# Substitutions in a Minibinder Against a Clp R Domain-Containing Protein

The target was a bacterial Clp R domain-containing protein.

Target sequence: MFERYTERARRSIFYARELVSVYGSMLIDTEHVLLGILREDPNVIARFLPSKTNEDIRAEVEKGIVAKPKIPTSIDIPLSKGSERILAHAMEEAEMLGHPEVEVEHLLLGVVREEDGAAGQILRSAGLNVIAMRQQLG

Starting binder, the first reference: MKKYTFEEVLEKFKNGDESAAEEAKKGEVDYSELIEKAEKLMKEKPSFMMFQIFFYFYRNNGDKEKSDKVLNAWLEKL

Predicted starting complex, target first:
Amino acid sequence: MFERYTERARRSIFYARELVSVYGSMLIDTEHVLLGILREDPNVIARFLPSKTNEDIRAEVEKGIVAKPKIPTSIDIPLSKGSERILAHAMEEAEMLGHPEVEVEHLLLGVVREEDGAAGQILRSAGLNVIAMRQQLG
Amino acid sequence: MKKYTFEEVLEKFKNGDESAAEEAKKGEVDYSELIEKAEKLMKEKPSFMMFQIFFYFYRNNGDKEKSDKVLNAWLEKL
């Protein structure tokens, strides 16, 4: 799955897993994936929405996270179904655009495309949309 | 600045002590010794904490190739 990801895209998922332990989640969920993207690429939101910043989006995402007691990083934590779909969406978008690798921007597009979960809803409410992002990346 | 030996970090890992991973993130851990033993242990008993420790060790020491290998090994497990 990840063989065609750039190292930056791969790091985004690694950071998502780190956040799971911080928030005490039992799944790498869509909000963790989004927060990982925002950590890896500090300017990614502004490239698609010049009036917004990563900080604006991070603040909205973090409002919706119910923090639980931290969990150890020594246990294995799976992707949620929504996060699995995000990764599949990102691969599909890179393929449709004729791009050889999945970049951080394809991951973000995958998040916007995913209908279930808070991350996609927050990004769409902020003004991101799949069609405009494809045109910009194309 | 406090530095831990590799043996101290490994003992914390064996006992499930998260402090080693947190210290690695801050660049406060010195693994200059015994790195080959650590790589063997990672192959035999991998956990996300072990991947964190080595990812930050290699990144903080400027070894991009090895930090990327650690990242890829974790993703293959995922």
């Amino acid at each position: 799955m990840f063989e065609r990801y750039t190292e930056r895209a791969r790091r985004s998922i690694f950071y998502a897993r780190e956040l799971v332990s911080v928030y005490g989640s039992m799944l790498i969920d869509t909000e963790h994936v989004l927060l990982g993207i925002l950590r890896e690429d500090p300017n990614v939101i502004a490239r698609f929405l010049p009036s917004k910043t990563n900080e604006d989006i991070r603040a909205e995402v973090e409002k919706g996270i119910v923090a639980k007691p931290k969990i150890p990083t020594s246990i294995d934590i799976p992707l949620s179904k929504g996060s699995e779909r995000i990764l599949a969406h990102a691969m599909e978008e890179a393929e449709m655009l004729g791009h050889p690798e999945v970049e951080v921007e394809h991951l973000l597009l995958g998040v916007v495309r995913e209908e279930d979960g808070a991350a996609g809803q927050i990004l769409r409410s902020a003004g991101l949309n799949v069609i405009a992002m494809r045109q910009q990346l194309g | 600045m406090k530095k831990y030996t590799f043996e101290e970090v490994l003992e914390k890992f064996k006992n499930g002590d998260e402090s080693a991973a947190e210290e690695a993130k801050k660049g406060e851990v010195d693994y200059s010794e015994l790195i080959e033993k650590a790589e063997k242990l990672m192959k035999e008993k991998p956990s996300f904490m072990m991947f964190q420790i080595f990812f930050y060790f290699y990144r903080n020491n400027g070894d991009k190739e090895k930090s990327d290998k650690v990242l890829n090994a974790w993703l293959e497990k995922l």

All structures and all changes in binding described here were computed; none was measured in the laboratory.

1. The first candidate combined three substitutions in the binder: Glu18→Gln in helix 2, and Phe55→Ile and Tyr56→Phe in helix 4. In the reference, the binder's Glu18 hydrogen-bonded to the side chain and backbone of the target's Thr73 and lay against Pro72. Phe55 packed on the target's Arg11 and Phe14, while Tyr56 packed on Phe14 and hydrogen-bonded to the target's Glu18. Against the reference, the triple substitution likely lost on binding, so the reference was kept. The model could not place the variant reliably, so its new contacts are unknown. One plausible factor is the hydroxyl missing from Phe56, which could no longer hydrogen-bond to the target's Glu18.

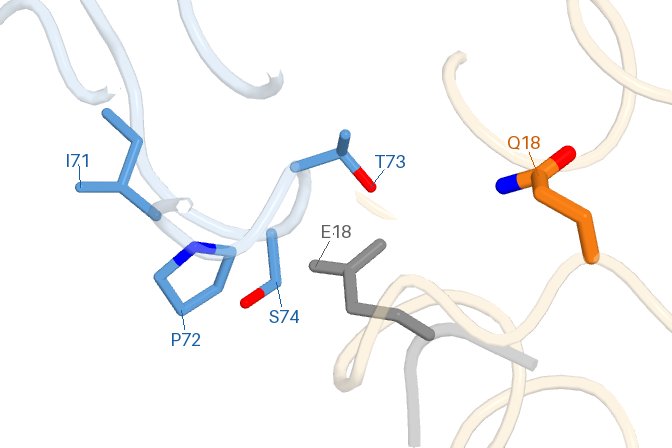
Close-up of Glu18→Gln near the target's Pro72, Thr73 and Ser74, with the variant laid onto the earlier design's pose; the old side chain is gray, the new one orange and the target's residues blue. These views use one predicted model apiece and draw its polar contacts as dashes; the description keeps to bonds found in a majority of the models.

2. The next candidate carried Glu18→Asp, Phe55→Ile and, in helix 5, Leu71→Asp. Leu71 had packed on the target's Arg10, Arg11 and Phe14; the other two residues had the contacts already described. For this variant, the interface with the target was predicted to bind far worse, and the reference stood. No dependable pose was obtained. A charged aspartate is probably a poor replacement for leucine beside Phe14, although the three effects cannot be separated.

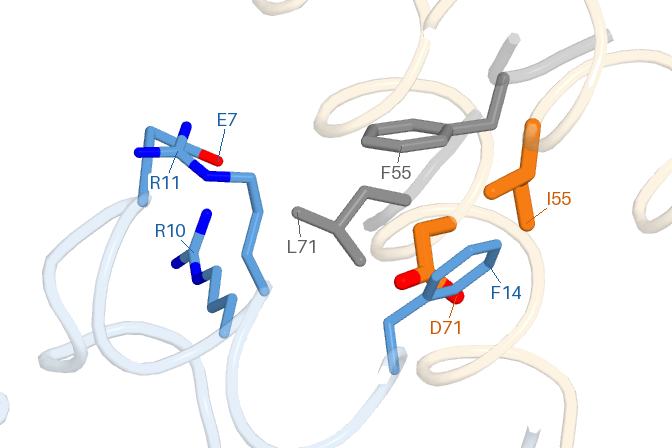
Close-up of Leu71→Asp and Phe55→Ile near the target's Arg10, Arg11 and Phe14, with the variant laid onto the earlier design's pose.

3. Two helix 4 substitutions followed: Tyr56→Thr and Arg59→Leu. Tyr56 packed on the target's Phe14 and Glu18 and hydrogen-bonded to Glu18, whereas Arg59 made only marginal contact with the target's Tyr15. Binding of the target after this pair of changes was predicted to deteriorate, and neither was carried forward. The new arrangement could not be modelled with confidence. Threonine is much smaller than tyrosine and has no aromatic ring, which may have cost contact with Phe14.

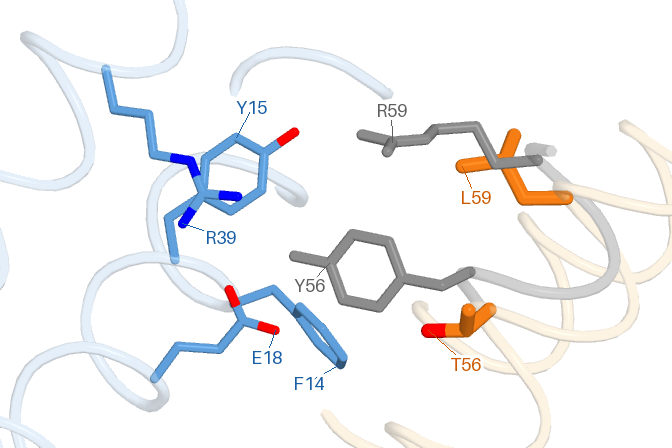
Close-up of Tyr56→Thr and Arg59→Leu near the target's Phe14, Tyr15, Glu18 and Arg39.

4. In helix 5, Leu71→Arg was paired with Asn72→Ser. Leu71 packed on the target's Arg10, Arg11 and Phe14, and its neighbor Asn72 packed on and hydrogen-bonded to Arg10. In comparison to the reference, the binder carrying both substitutions showed a predicted loss of affinity, and the reference was retained. The variant's contacts remained uncertain. An arginine at position 71 would have brought positive charge toward two target arginines, a likely source of repulsion.

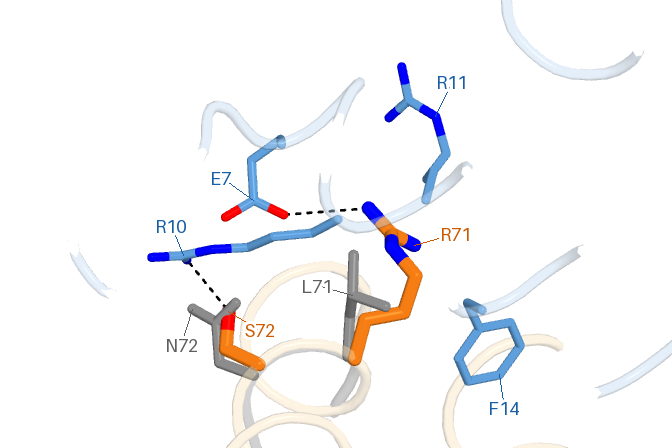
Close-up of Leu71→Arg and Asn72→Ser near the target's Glu7, Arg10, Arg11 and Phe14.

5. This candidate combined Lys45→Phe in a loop, Met49→Lys in helix 4 and Asp68→Ser in helix 5. Lys45 had no steady contact with the target. Met49 packed on the target's Thr73 and Ser74 and shared a backbone-to-backbone hydrogen bond with Thr73. Asp68 lay against the target's Glu7, a residue of like charge. Against the reference, the triple substitution likely won on binding, and all three changes were carried into the new reference. Lys49 kept the contacts of Met49, Phe45 still touched nothing steadily, and Ser68 only grazed Glu7 and Arg10. Arg59 gained a hydrogen bond to the target's Tyr15, while Gln52 lost its packing on Thr73. Relief of the repulsion between Asp68 and Glu7 may have helped, but no variant isolated it.

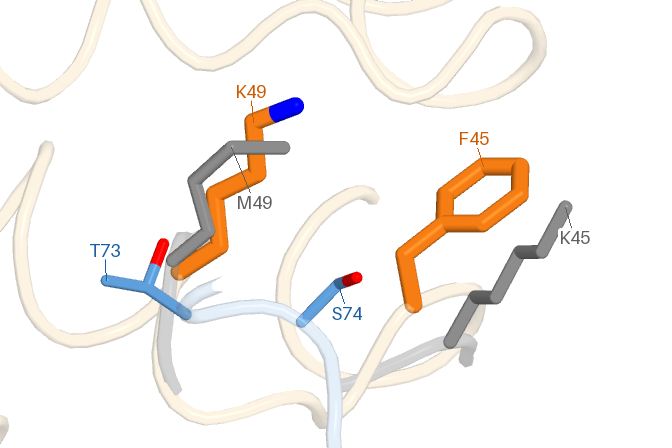
Close-up of Met49→Lys and Lys45→Phe near the target's Thr73 and Ser74.

6. Phe48→Glu and Phe55→Leu in helix 4 were joined by Lys64→Ala in helix 5. Phe48 packed on the target's Phe14, Arg17, Glu18 and Thr73; Phe55 packed on Arg11 and Phe14; Lys64 had no steady contact. For this variant, the interface was predicted to bind far worse, and the reference was unchanged. Its pose was too uncertain to read. Glutamate at position 48 likely gave up hydrophobic contact with Phe14 and put a negative charge near the target's Glu18.

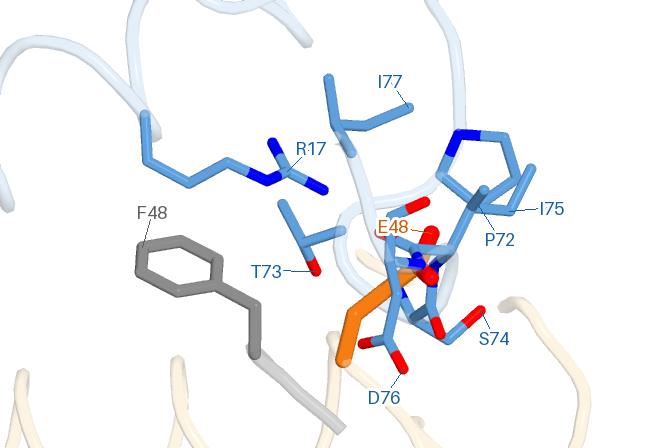
Close-up of Phe48→Glu near the target's Arg17, Pro72, Thr73 and Ser74, with the variant laid onto the earlier design's pose.

7. Phe48→Glu appeared again, now with Gln52→Met in helix 4 and Asn72→Tyr in helix 5. Gln52 packed on the target's Phe14 and hydrogen-bonded to its Glu18, and Asn72 both packed on and hydrogen-bonded to Arg10. Binding of the target after these changes was predicted to deteriorate greatly, and none was adopted. Again the model offered no trustworthy placement. Besides the unfavorable charge at position 48, methionine could not have replaced the side-chain hydrogen bond of Gln52, a probable further cost.

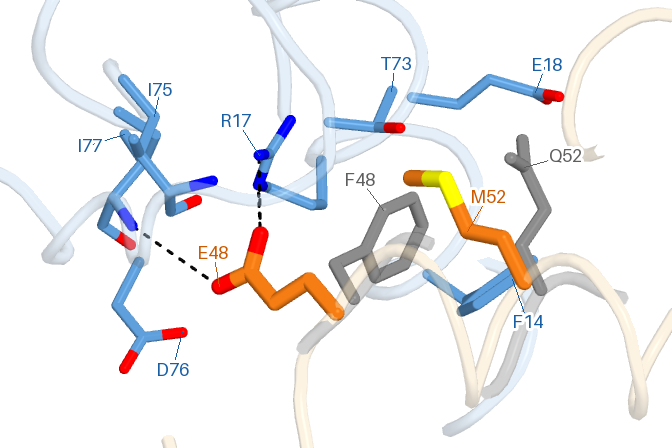
Close-up of Phe48→Glu and Gln52→Met near the target's Phe14, Arg17, Glu18 and Thr73.

8. Helix 2 received Glu18→Tyr and Lys25→Ser, and helix 4 received Tyr56→Phe. The binder's Glu18 hydrogen-bonded to the target's Thr73; Lys25 sat near Arg39, a like charge; and Tyr56 now hydrogen-bonded to both Glu18 and Arg39 of the target. In comparison to the reference, this binder showed a large predicted loss of affinity, and the reference stood. Tyr18 touched only Ser74, Ser25 had no steady contact, and Phe56 kept its packing on Phe14 and Glu18 without the hydrogen bonds. The loss of polar partners at positions 18 and 56 is the likeliest explanation.

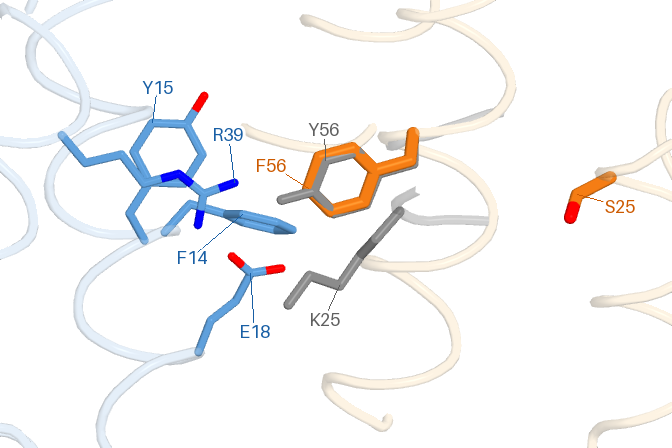
Close-up of Tyr56→Phe and Lys25→Ser near the target's Phe14, Tyr15, Glu18 and Arg39.

9. Ser47→Leu, in the loop before helix 4, was tested with Gln52→Tyr. Ser47 packed on the target's Ser74, and Gln52 packed on Phe14 and hydrogen-bonded to Glu18. Against the reference, the pair likely lost on binding, and neither substitution was kept. Leu47 still packed on Ser74, and Tyr52 still hydrogen-bonded to Glu18 but packed on that residue instead of Phe14. These modest shifts do not clearly account for the result.

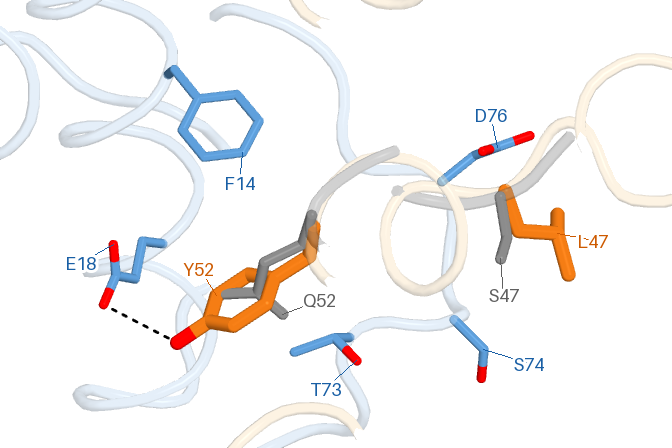
Close-up of Gln52→Tyr and Ser47→Leu near the target's Phe14, Glu18, Thr73 and Ser74.

10. Two helix 4 aromatics were replaced together: Phe48→His and Tyr56→Asp. Phe48 packed on the target's Phe14, Arg17, Glu18 and Thr73; Tyr56 packed on Phe14 and hydrogen-bonded to Glu18 and Arg39. For this double variant, the interface was predicted to bind far worse, leaving the reference in place. Its contacts could not be assigned. Aspartate at position 56 probably placed negative charge close to the target's Glu18.

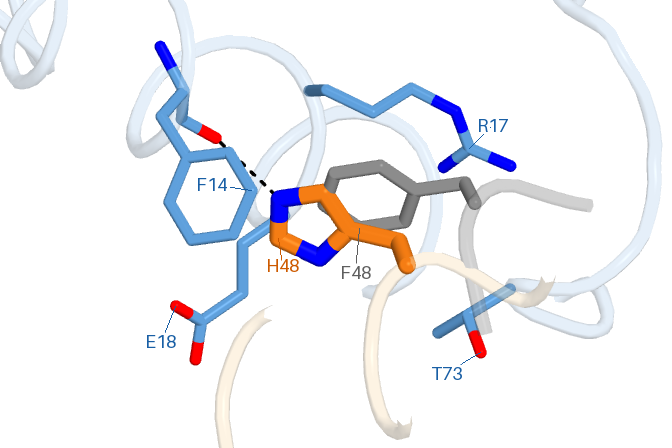
Close-up of Phe48→His near the target's Phe14, Arg17, Glu18 and Thr73.

11. The next set comprised Tyr56→Met in helix 4 with Ser68→His and Leu71→Met in helix 5. Tyr56 had its contacts with Phe14, Glu18 and Arg39, Ser68 scarcely met the target's Glu7 and Arg10, and Leu71 packed on Arg10, Arg11 and Phe14. Binding of the target after these changes was predicted to deteriorate, and the reference was kept. Met71 preserved the contacts of Leu71, and His68 packed on Glu7, but Met56 had no steady contact. The binder's Glu18 also lost its hydrogen bonds to Thr73. The missing polar contacts probably outweighed the packing gained.

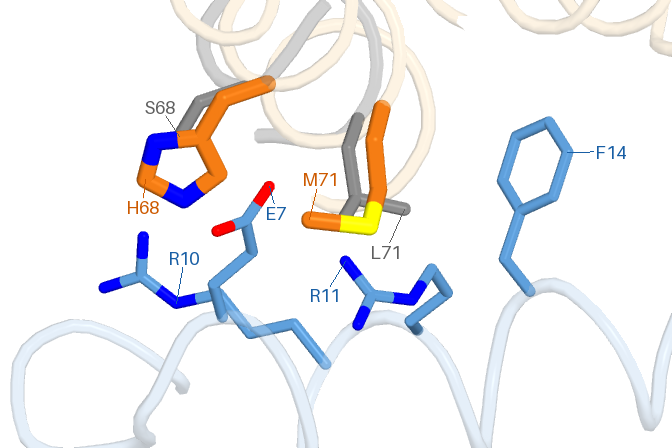
Close-up of Leu71→Met and Ser68→His near the target's Glu7, Arg10, Arg11 and Phe14.

12. Three positions without steady target contact were changed together: Ala20→Ile and Glu23→Lys in helix 2, and Tyr31→Phe in a loop. In comparison to the reference, the binder carrying them showed a predicted gain in affinity, and all three entered the new reference. The new side chains also made no steady contact. Elsewhere, the binder's Lys77 formed a salt bridge with the target's Asp76, while the binder's Glu18 lost its packing on Pro72. The added salt bridge may have contributed, but the contacts do not show how the substitutions produced the gain.

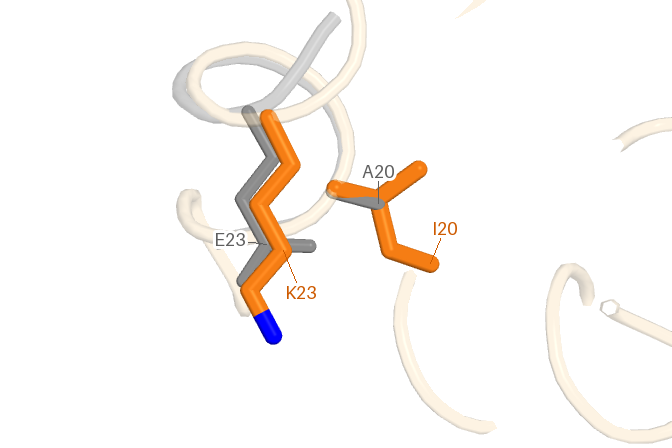
Close-up of Ala20→Ile and Glu23→Lys, with no target residue near enough to be drawn.

13. Lys49→Arg and Gln52→His in helix 4 were combined with Leu71→Phe in helix 5. Lys49 packed on the target's Thr73 and Ser74 and shared the backbone hydrogen bond with Thr73; Gln52 and Leu71 had their earlier contacts. Against the reference, the triple substitution likely lost on binding, so none was retained. Arg49 kept its predecessor's contacts and added a hydrogen bond to Ser74. His52 still hydrogen-bonded to Glu18, and Phe71 added contact with Glu7. Tyr56 lost its packing on Phe14, and Asn72 its packing on Arg10. With contacts both gained and lost, the cause remains unclear.

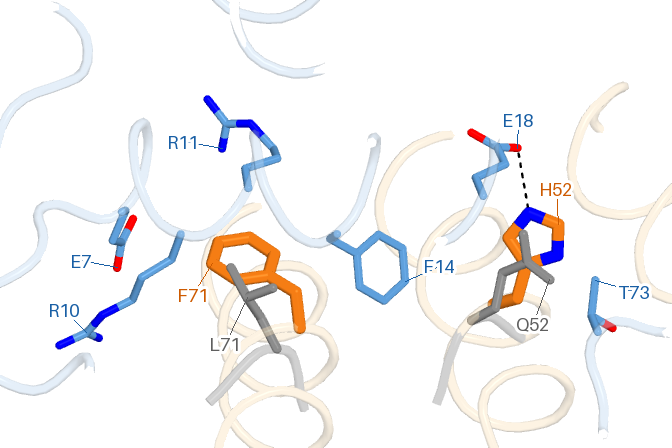
Close-up of Leu71→Phe and Gln52→His near the target's Arg10, Arg11, Phe14 and Glu18.

14. Phe48→Lys and Phe51→Tyr in helix 4 accompanied Lys77→Ile in helix 5. Phe48 packed on the target's Phe14, Arg17, Glu18 and Thr73, Phe51 just reached Phe14, and Lys77 formed the salt bridge with Asp76. For this variant, the interface was predicted to bind far worse, and the reference stood. No reliable pose emerged. Lysine lacks the aromatic surface of Phe48, and isoleucine cannot form a salt bridge; either loss may have mattered.

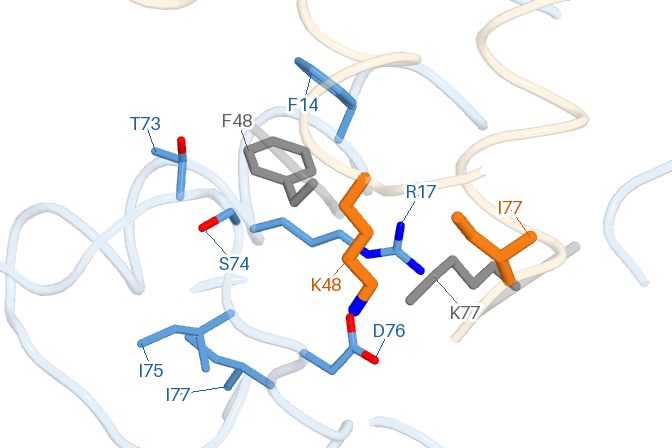
Close-up of Phe48→Lys and Lys77→Ile near the target's Phe14, Arg17, Thr73 and Asp76.

15. Lys25→Arg in helix 2, Tyr56→Val in helix 4 and Lys64→Tyr in helix 5 were then introduced. Lys25 and Lys64 had only fleeting contact with the target's Glu18 and Glu7, respectively, whereas Tyr56 packed on Phe14 and Glu18 and hydrogen-bonded to Glu18 and Arg39. Binding of the target after these substitutions was predicted to deteriorate greatly, and all were set aside. None of the three new residues held a steady contact. Valine, small and nonpolar, likely could not replace the hydrogen bonds of Tyr56.

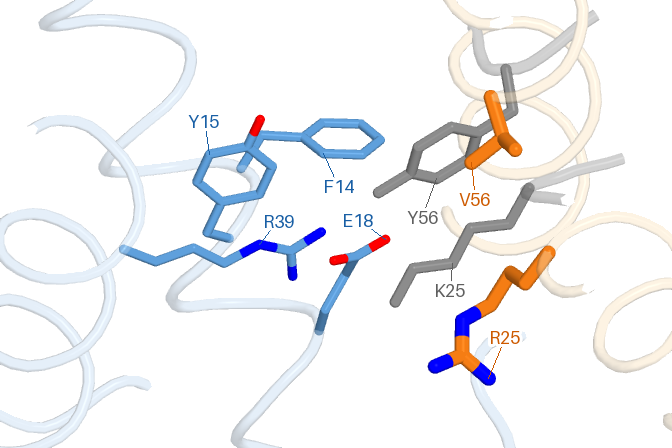
Close-up of Tyr56→Val and Lys25→Arg near the target's Phe14, Tyr15, Glu18 and Arg39.

16. Adjacent helix 4 residues were changed in Phe48→Tyr and Lys49→His. Phe48 packed on the target's Phe14, Arg17, Glu18 and Thr73; Lys49 packed on Thr73 and Ser74 and shared the backbone hydrogen bond with Thr73. In comparison to the reference, the binder carrying this pair showed a large predicted gain in affinity, and both substitutions entered the new reference. Tyr48 kept all the packing and added a hydrogen bond to the backbone of Phe14. His49 kept its predecessor's contacts and added a side-chain hydrogen bond to Thr73. Gln52 and Tyr56 lost their packing on Phe14, and Tyr56 also its packing on Glu18. The new polar contacts, made without giving up the aromatic ring at position 48, probably explain the gain, though the two changes were not separated.

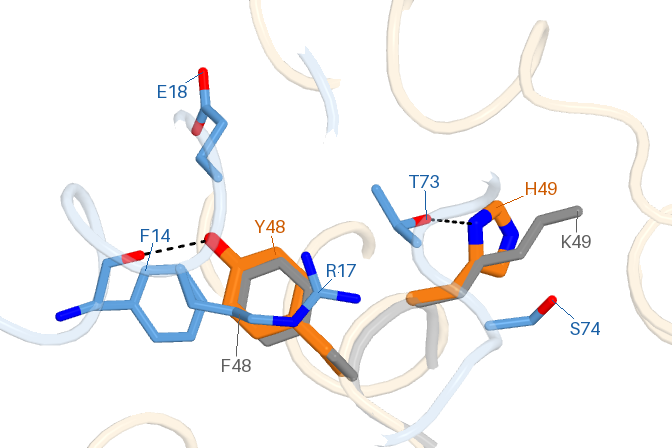
Close-up of Phe48→Tyr and Lys49→His near the target's Phe14, Arg17, Glu18, Thr73 and Ser74.

17. Lys25→Arg in helix 2 was paired with Leu78→Lys in the C-terminal loop. Lys25 formed a salt bridge with the target's Glu18, and Leu78 packed on Phe2 and Leu79. Against the reference, the pair likely lost on binding by a wide margin, and the reference was kept. Arg25 preserved the salt bridge, while Lys78 exchanged its packing for a hydrogen bond to the backbone of Ile77. The lost hydrophobic contact at position 78 is the more likely cause, though it was not tested alone.

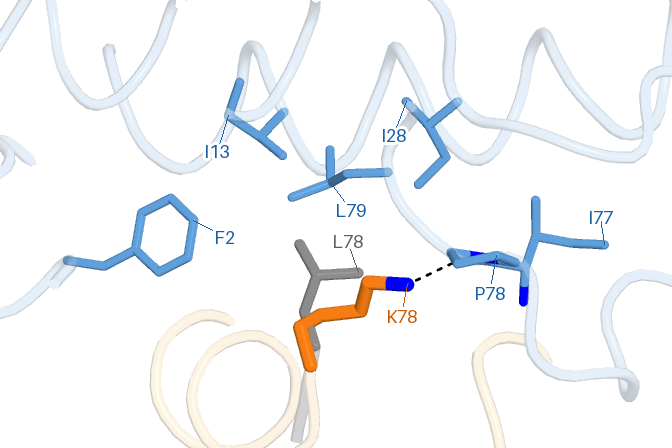
Close-up of Leu78→Lys near the target's Phe2, Ile77 and Leu79.

The best design overall was therefore the one that entered with Phe48→Tyr and Lys49→His. Relative to the starting binder it carried Ala20→Ile, Glu23→Lys, Tyr31→Phe, Lys45→Phe, Phe48→Tyr, Met49→His and Asp68→Ser, and it was predicted to bind far better.

Final binder: MKKYTFEEVLEKFKNGDESIAEKAKKGEVDFSELIEKAEKLMKEFPSYHMFQIFFYFYRNNGDKEKSSKVLNAWLEKL

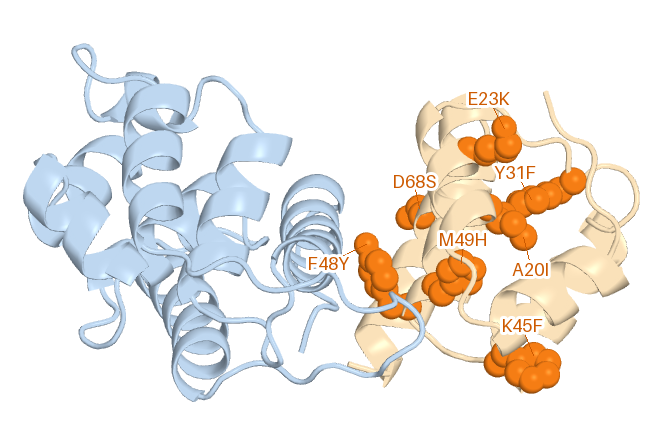
The whole final complex, with the target pale blue, the binder pale orange and the side chains that differ from the start shown as orange spheres.

**What this target wants from a binder**

The predictions favored a binder whose helix 4 carries much of the interface. At position 48 they favored a large aromatic side chain against the target's Phe14, Arg17, Glu18 and Thr73, with tyrosine adding a hydrogen bond; glutamate, histidine and lysine there all belonged to much weaker candidates. At position 49, histidine appeared in the strongest design, lysine in an improved one and arginine in a weaker one, always with other changes. Tyrosine was favored at position 56, where its hydrogen bonds reach the target's Glu18 and Arg39: phenylalanine, threonine, aspartate, methionine and valine all accompanied losses. Gln52 and Phe55 were also best left alone, although their replacements were never tested singly.

In helix 2, the predictions favored glutamate at position 18, facing the target's Thr73, over glutamine, aspartate or tyrosine. Lysine at position 25 can pair with the target's Glu18, but the value of keeping it over arginine is uncertain. In helix 5, leucine at position 71 suited the surface formed by Arg10, Arg11 and Phe14; charged replacements fared badly, and even methionine and phenylalanine, which kept its contacts, came in weaker sets. Asn72, which hydrogen-bonds to Arg10, and Leu78, which packs on Phe2 and Leu79, also appeared worth keeping. Near the target's Glu7, the predictions gave reason to avoid negative charge. Finally, changes away from the interface accompanied one gain, a reminder that contacts alone do not explain every prediction.